# Designing a minibinder for a metal-sulfur cluster assembly factor

The target is a metal-sulfur cluster assembly factor from a Gemmatimonadota bacterium.

Target sequence: MLAVLDEVLDPELPISVVELGLVYGVDFRDGRATVDLTFTATACPCMDFIRQDVTDRIEREPWVRSVEINEVWDPPWTTARISEDGRRKLGRLGVGA

Starting binder: SPHSFFVLEARGYVRRIIRQLRAGKISRRKAVDKLREIGRSYVSQGLITPDDFLRIGSDVARELDPSLLRDVEEIYRELQ

Here is the predicted structure of the unmutated complex.
Amino acid sequence: MLAVLDEVLDPELPISVVELGLVYGVDFRDGRATVDLTFTATACPCMDFIRQDVTDRIEREPWVRSVEINEVWDPPWTTARISEDGRRKLGRLGVGA
Amino acid sequence: SPHSFFVLEARGYVRRIIRQLRAGKISRRKAVDKLREIGRSYVSQGLITPDDFLRIGSDVARELDPSLLRDVEEIYRELQ
């Protein structure tokens, strides 16, 4: 499941939602995918974009019957959650985090 | 820097909203509302400044739909 989510990219950056540290948890059981997802900013239409992109990607897998996205806010996301791979990609673009 | 990260992220969402407008997926009023929400969210949380929003919004609007420049400037005034 994480490999599938690693294909879901930020709208602007070539960095996945996994590399950004937005995925707090993943479960796949009996054709049901459950993703605990956070966001870099609150009260913003970007949350809907990411939720839809994650849902759309997971639904392409042939063994998936349903997708549930749970919004989680604790612990709050910070740039410290960006993975080492994500930081390397940002560094190549001249973007610190 | 964390600031440069949030500037780029906000730009990505602004671009996506304007592309939705240009593809006919949302109305102009809805697009402007979404742009305002991006600006309010990122600025109120201290992630970008109002000047950052003006720069981002103007650059993307100039590229994809210059008719939105007035709306971007109006949102900028609301953010200050």

None of these binders has been made or assayed; every structure and binding effect is a prediction.

## Mutant 1: P2Y and I38Y

The binder's Pro2 grazes the target's Thr79, Gly96 and Ala97, while Ile38 rests on target Cys44 and Pro45. What is your best estimate: do P2Y and I38Y strengthen, weaken or preserve binding?

Prediction: They weaken it. No reliable complex emerges, so neither swap can be singled out. The starting binder remains the incumbent, the best design so far.

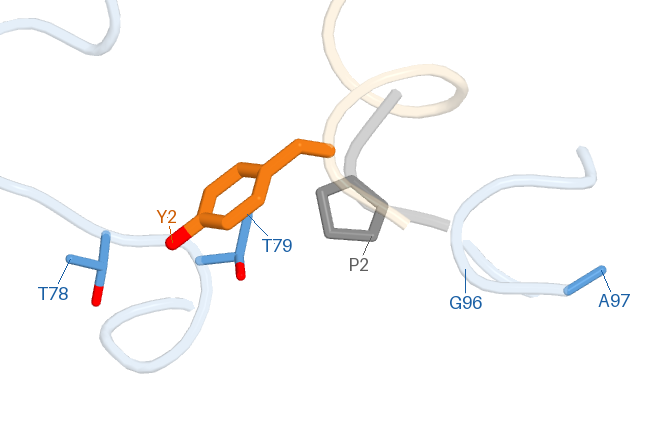
P2Y near target Thr79, Gly96 and Ala97, with the old side chain gray, the new one orange and target residues blue. Dashes in these pictures mark polar contacts in a single prediction; the text counts only contacts that most of the models share.

## Mutant 2: E9L, R15Q and E37Y

The binder's Glu9 hydrogen-bonds to target Thr40 near the like-charged Asp10. Arg15 forms a salt bridge with target Glu12, and Glu37 touches target Pro45. True or false: these swaps weaken predicted binding.

Prediction: True. The binder's placement becomes uncertain. Removing polar partners for Thr40 and Glu12 may contribute.

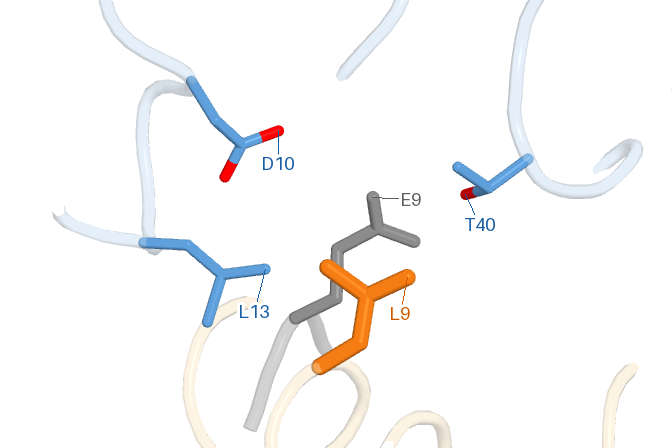
E9L with target Asp10, Leu13 and Thr40.

## Mutant 3: S4R and K34M

The binder's Ser4 brushes target Val95 and Gly96, and Lys34 lies against target Pro45. Is this mutant expected to bind more tightly than the incumbent?

Prediction: Yes, and it becomes the incumbent. Arg4 leans on Val95, while Met34 contacts both Pro45 and target Phe49. Uncharged methionine plausibly suits this nonpolar patch, though either swap could be responsible.

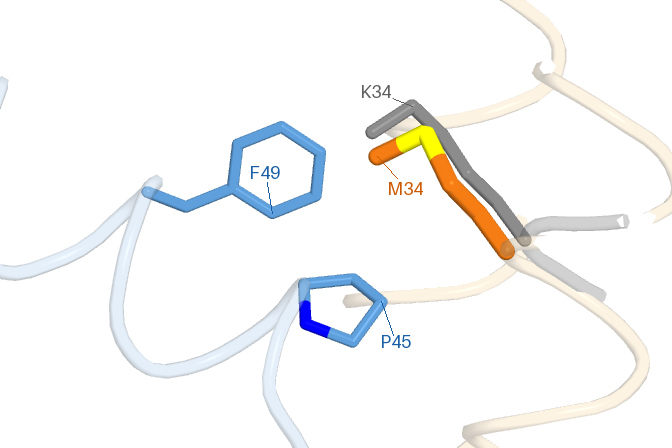
K34M with target Pro45 and Phe49.

## Mutant 4: R4E, V60A and E74R

The binder's Arg4 touches target Val95; Val60 and Glu74, on its third and fourth helices, make no lasting target contact. In what direction, if any, would these swaps move modelled binding?

Prediction: It stays about level, and the incumbent stands. Glu4 hydrogen-bonds to the backbone of target Gly96, perhaps trading one peripheral contact for another. The other positions remain off the interface.

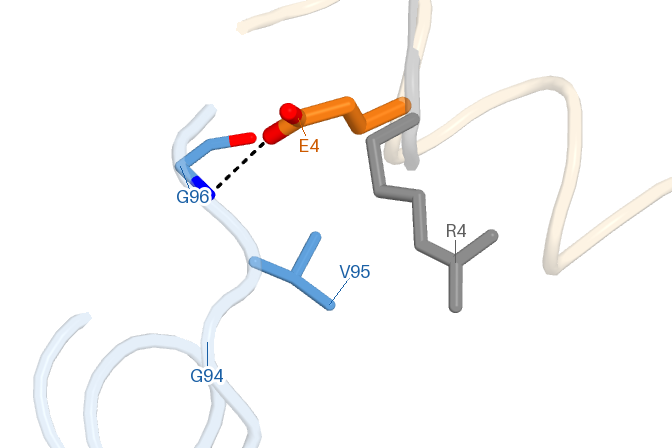
R4E with target Gly94, Val95 and Gly96.

## Mutant 5: E9I

The binder's Glu9 bonds to target Thr40 but sits near the negative Asp10. By your estimate, does E9I strengthen, weaken or preserve binding?

Prediction: It roughly preserves it, leaving the incumbent in place. Ile9 settles against target Leu13, and binder Arg11 loses its salt bridge to target Glu12. New packing and relief from repulsion may offset the lost polar contacts.

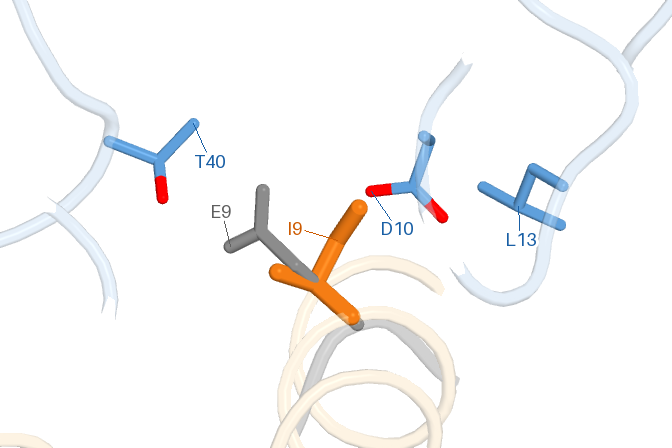
E9I with target Asp10, Leu13 and Thr40.

## Mutant 6: F5M, R15H and I38W

The binder's Phe5 nestles among target Leu13, Leu20, Thr40, Trp77 and Leu90. Arg15 now only skims target Glu12, and Ile38 meets target Pro45. True or false: these swaps weaken computed binding.

Prediction: True. No trustworthy arrangement is found. Losing the ring at position 5 and crowding position 38 are both possible causes.

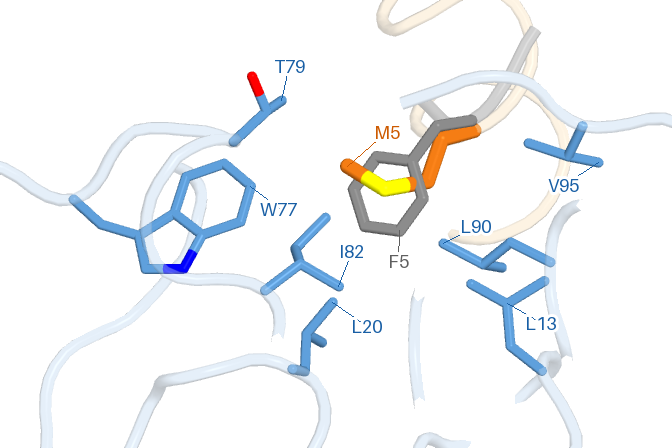
F5M with target Leu13, Leu20, Trp77 and Leu90.

## Mutant 7: L8F and R16E

The binder's Leu8 touches target Leu13 and Val95. Arg16 lies on target Phe49 and forms a salt bridge with Asp53. Should this mutant bind more tightly than the incumbent in the model?

Prediction: No, binding is weaker. Phe8 keeps leucine's partners, but Glu16 loses the salt bridge and approaches the negative target Glu12. Charge reversal is the likelier culprit, though it is not isolated.

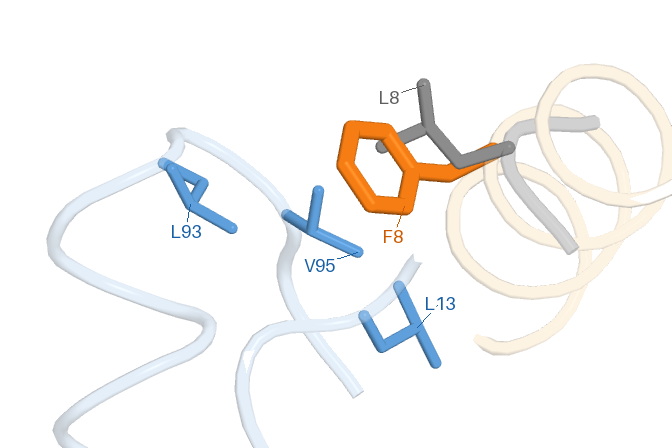
L8F with target Leu13, Leu93 and Val95.

## Mutant 8: R16W

Here only the binder's Arg16, partner of target Phe49 and Asp53, changes. Which way, if at all, does R16W move predicted binding?

Prediction: Downward. Trp16 spreads over target Pro11, Glu12, Cys46 and Phe49, but the Asp53 salt bridge disappears and binder Tyr13 leaves Phe49. Broader packing apparently cannot replace what arginine provides.

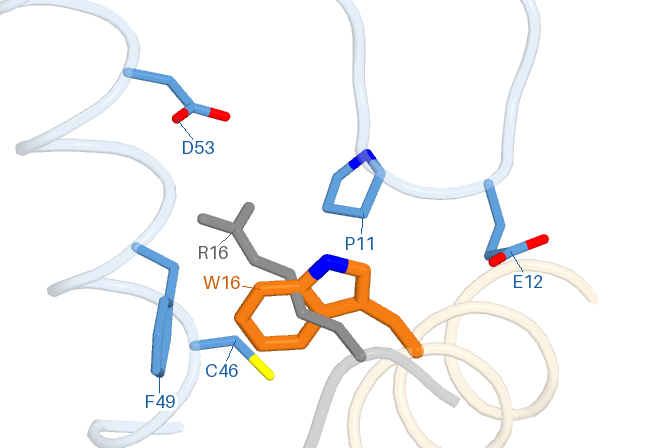
R16W with target Pro11, Glu12, Cys46, Phe49 and Asp53.

## Mutant 9: F5L and R16A

The binder's Phe5 occupies the target's pocket around Leu20 and Trp77, while Arg16 pairs with target Asp53. Would you estimate that F5L and R16A strengthen, weaken or preserve binding?

Prediction: They weaken it, and the docking is unreliable. Leucine may underfill the pocket and alanine cannot form a salt bridge, but their effects are inseparable here.

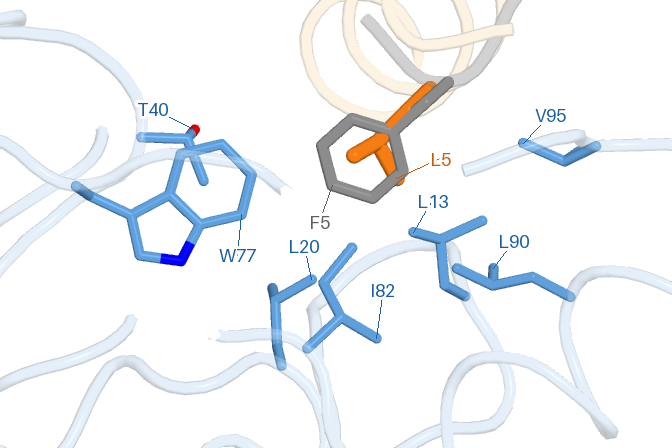
F5L with target Leu13, Leu20, Thr40, Trp77 and Leu90.

## Mutant 10: E9D

E9D shortens the binder's Glu9, which bonds to target Thr40 beside Asp10. True or false: this weakens predicted binding.

Prediction: False; binding strengthens, giving a new incumbent. Asp9 keeps the hydrogen bond and still sits near Asp10. Binder Tyr42 gains a bond to Thr40, and Phe5 reaches target Ile82, though Ile38 leaves target Pro45. The shorter side chain may let the binder seat better.

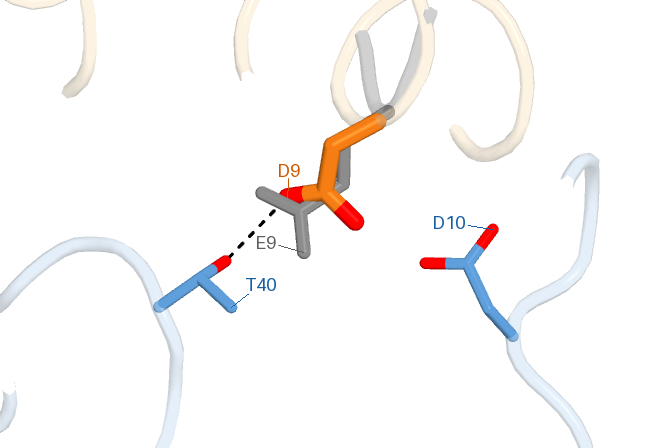
E9D with target Asp10 and Thr40.

## Mutant 11: S41G

The binder's Ser41, on its second helix, hydrogen-bonds to the backbone of target Thr42 and touches Cys44. Is the S41G mutant expected to bind more tightly than the incumbent?

Prediction: Yes, and S41G is carried forward. Gly41 only grazes target Thr42 and Ala43. Binder Ile38 returns to target Pro45, and Tyr42 contacts target Cys46 while losing its Thr40 bond. Room beside this target loop may be worth more than serine's hydrogen bond.

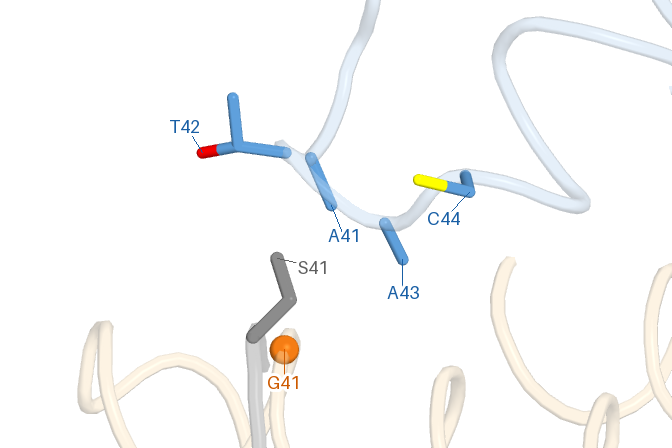
S41G with target Ala41, Thr42, Ala43 and Cys44.

## Mutant 12: P2E, R4P and R16Q

The binder's Pro2 skims target Thr79, Arg4 touches target Val95, and Arg16 engages target Phe49 and Asp53. In what direction, if any, do these swaps move computed binding?

Prediction: Sharply downward. Glu2 gains a hydrogen bond to Thr79, but Pro4 hardly reaches Val95, and Gln16 keeps Phe49 without the salt bridge. That loss may be compounded by proline disturbing the first helix.

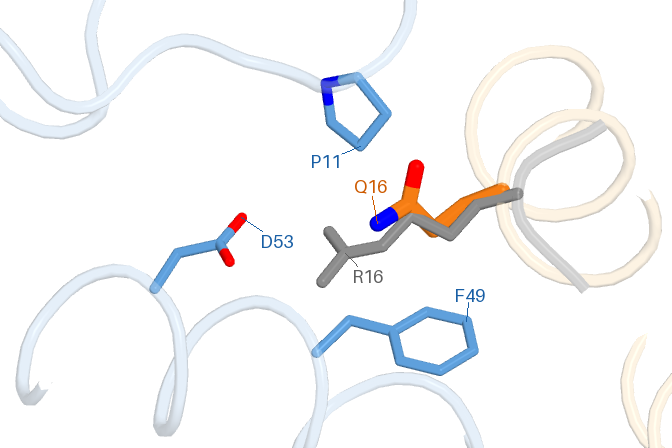
R16Q with target Pro11, Phe49 and Asp53.

## Mutant 13: I38M

The binder's Ile38 sits against target Pro45. What is your estimate: does I38M strengthen, weaken or preserve binding?

Prediction: It weakens it. Met38 contacts target Cys46 instead of Pro45. Compact, branched isoleucine seems to fit better, consistent with the poorer predictions for mutants carrying tyrosine or tryptophan here.

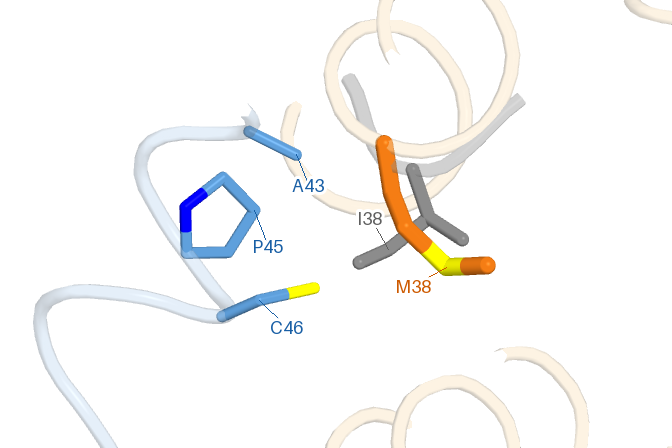
I38M with target Ala43, Pro45 and Cys46.

## Mutant 14: R4S, F6L and A23S

The binder's Arg4 touches target Val95, Phe6 lies on target Thr40, Trp77 and Thr79, and Ala23 has no steady partner. True or false: these swaps weaken modelled binding.

Prediction: False; binding is stronger, and this mutant becomes the incumbent. Ser4 makes only glancing contact, Leu6 keeps Trp77, and Ser23 stays clear. Binder Phe5 gains target Ala97 and a backbone hydrogen bond with Gly96, while Tyr42 regains Thr40. Smaller neighbours may help Phe5 settle, but no single swap earns the credit.

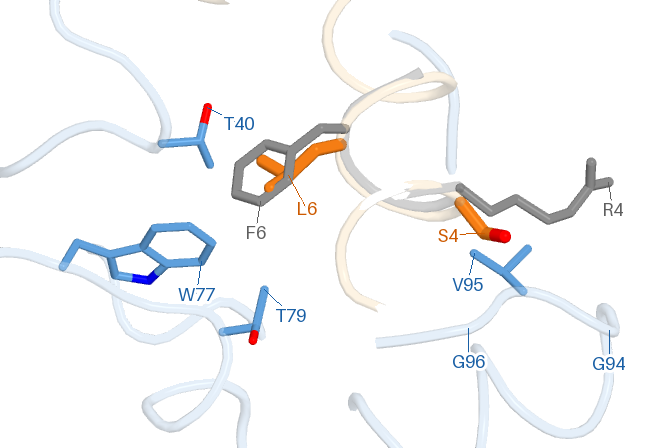
F6L and R4S with target Thr40, Trp77, Thr79, Val95 and Gly96.

## Mutant 15: F5M and G12Y

The binder's Phe5 fills its pocket and bonds to the backbone of target Gly96; Gly12 lightly touches target Pro11 and Glu12. Is this mutant predicted to bind more tightly than the incumbent?

Prediction: No, binding is far weaker. Met5 retains only target Leu20, Trp77 and Leu90. Tyr12 meets target Asp10, Pro11 and Glu12 and hydrogen-bonds to Asp53, but binder Tyr13 loses Pro11. An underfilled pocket, crowding or both could be responsible.

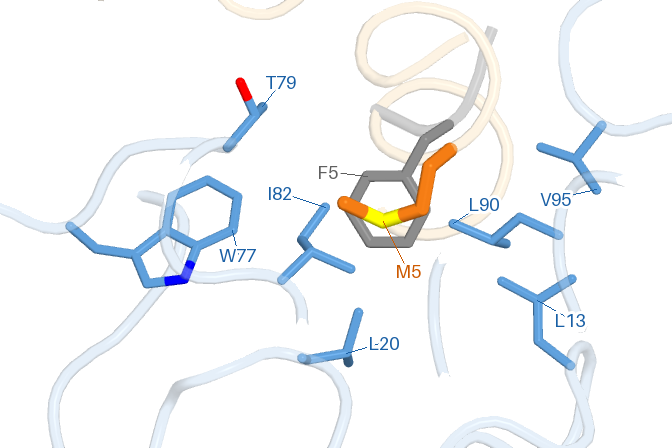
F5M with target Leu13, Leu20, Trp77 and Leu90.

## Mutant 16: L47S

The binder's Leu47, in a loop, touches target Ala41. Which way, if at all, does L47S move expected binding?

Prediction: It hardly moves, so the incumbent stays. Ser47 makes no lasting contact, while binder Gln45 gains a bond to the backbone of target Thr40. Leucine's contact appears dispensable.

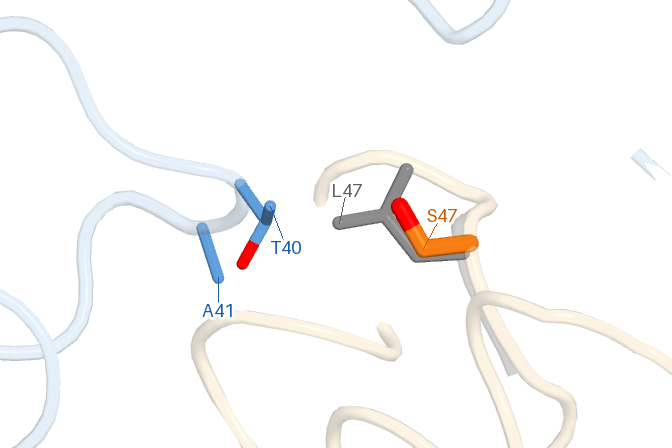
L47S with target Thr40 and Ala41.

## Mutant 17: D9M

The binder's Asp9 hydrogen-bonds to target Thr40 near Asp10. By your estimate, does D9M strengthen, weaken or preserve binding?

Prediction: It weakens it greatly. Met9 loses the bond and presses on target Asp10 and Leu20, while binder Phe5 loses target Leu20, Thr40 and its Gly96 bond. Since isoleucine was tolerated in an earlier incumbent, methionine's reach into Phe5's pocket may matter more than its nonpolar character.

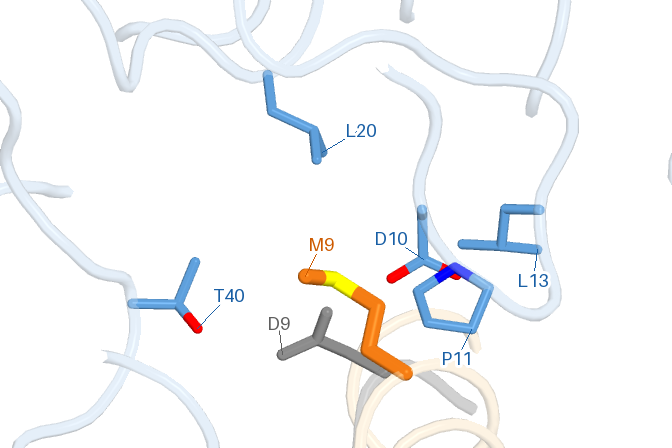
D9M with target Asp10, Leu13, Leu20 and Thr40.

## Mutant 18: D9N and Q45N

The binder's Asp9 bonds to target Thr40, and Gln45 bonds to both the side chain and backbone of target Thr42. True or false: these swaps weaken predicted binding.

Prediction: False; it barely shifts, and the incumbent holds. Asn9 hydrogen-bonds to both target Asp10 and Thr40, while Asn45 keeps only the side-chain bond to Thr42. A gain and a loss may cancel, or both swaps may be neutral.

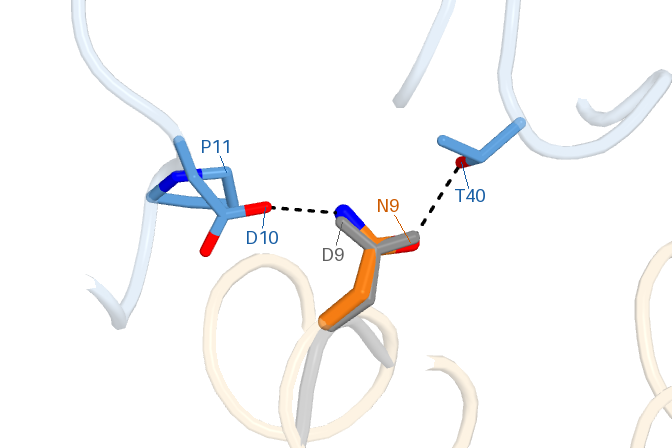
D9N with target Asp10, Pro11 and Thr40.

## Mutant 19: S1M, Y13A and M34F

The binder's Ser1 grazes target Gly96. Tyr13 lies among target Pro11, Cys46, Phe49 and Ile50, and Met34 spans target Pro45 and Phe49. Is this mutant expected to bind more tightly than the incumbent?

Prediction: No, binding is much weaker. Met1 has no steady partner, Ala13 keeps only Cys46, and Phe34 keeps only Pro45. The space vacated by tyrosine is a likely cause, though the other swaps may contribute.

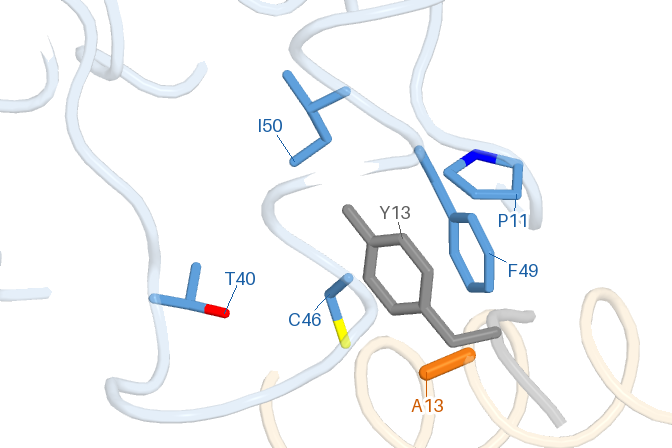
Y13A with target Pro11, Cys46, Phe49 and Ile50.

## What the target wants from a binder

The best design is mutant 14, which carries F6L, E9D, A23S, K34M and S41G, with position 4 back to serine. Its interface is modelled with confidence, and its predicted binding is far better than the starting binder's.

Final binder: SPHSFLVLDARGYVRRIIRQLRSGKISRRKAVDMLREIGRGYVSQGLITPDDFLRIGSDVARELDPSLLRDVEEIYRELQ

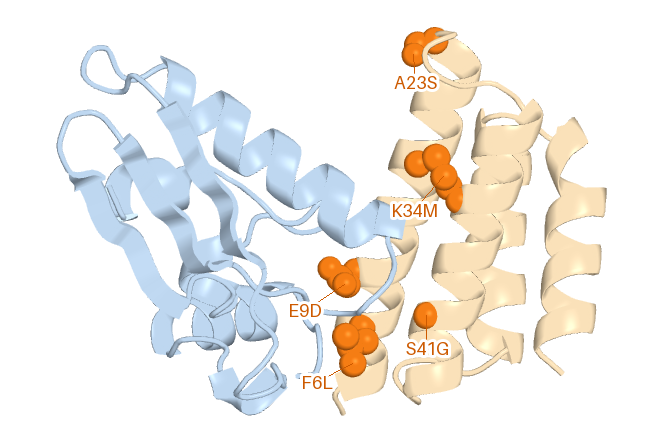
The final complex, with the target pale blue, the binder pale orange and side chains that differ from the start as orange spheres.

On the binder's first helix, the predictions favor aromatic anchors: Phe5 among target Leu13, Leu20, Trp77 and Leu90, and Tyr13 against target Pro11, Cys46, Phe49 and Ile50. Both were replaced only alongside other swaps, so their importance is inferred. Position 16 favors arginine, which combines packing on target Phe49 with a salt bridge to Asp53. Position 9 favors a short polar partner for target Thr40: aspartate, or possibly asparagine.

On the second helix, the predictions favor isoleucine at 38 against target Pro45, glycine at 41 beside the Thr42 loop and, less certainly, methionine at 34. Binder Tyr42 and Gln45 supply hydrogen bonds to target Thr40 and Thr42, while positions 4 and 47 appear more forgiving.

The predictions argue against shrinking the aromatic anchors, removing the positive charge at 16, or placing methionine at 9 or 38. Large rings at 12 and 38 are also suspect, since added contacts seem to help only when the anchors stay seated.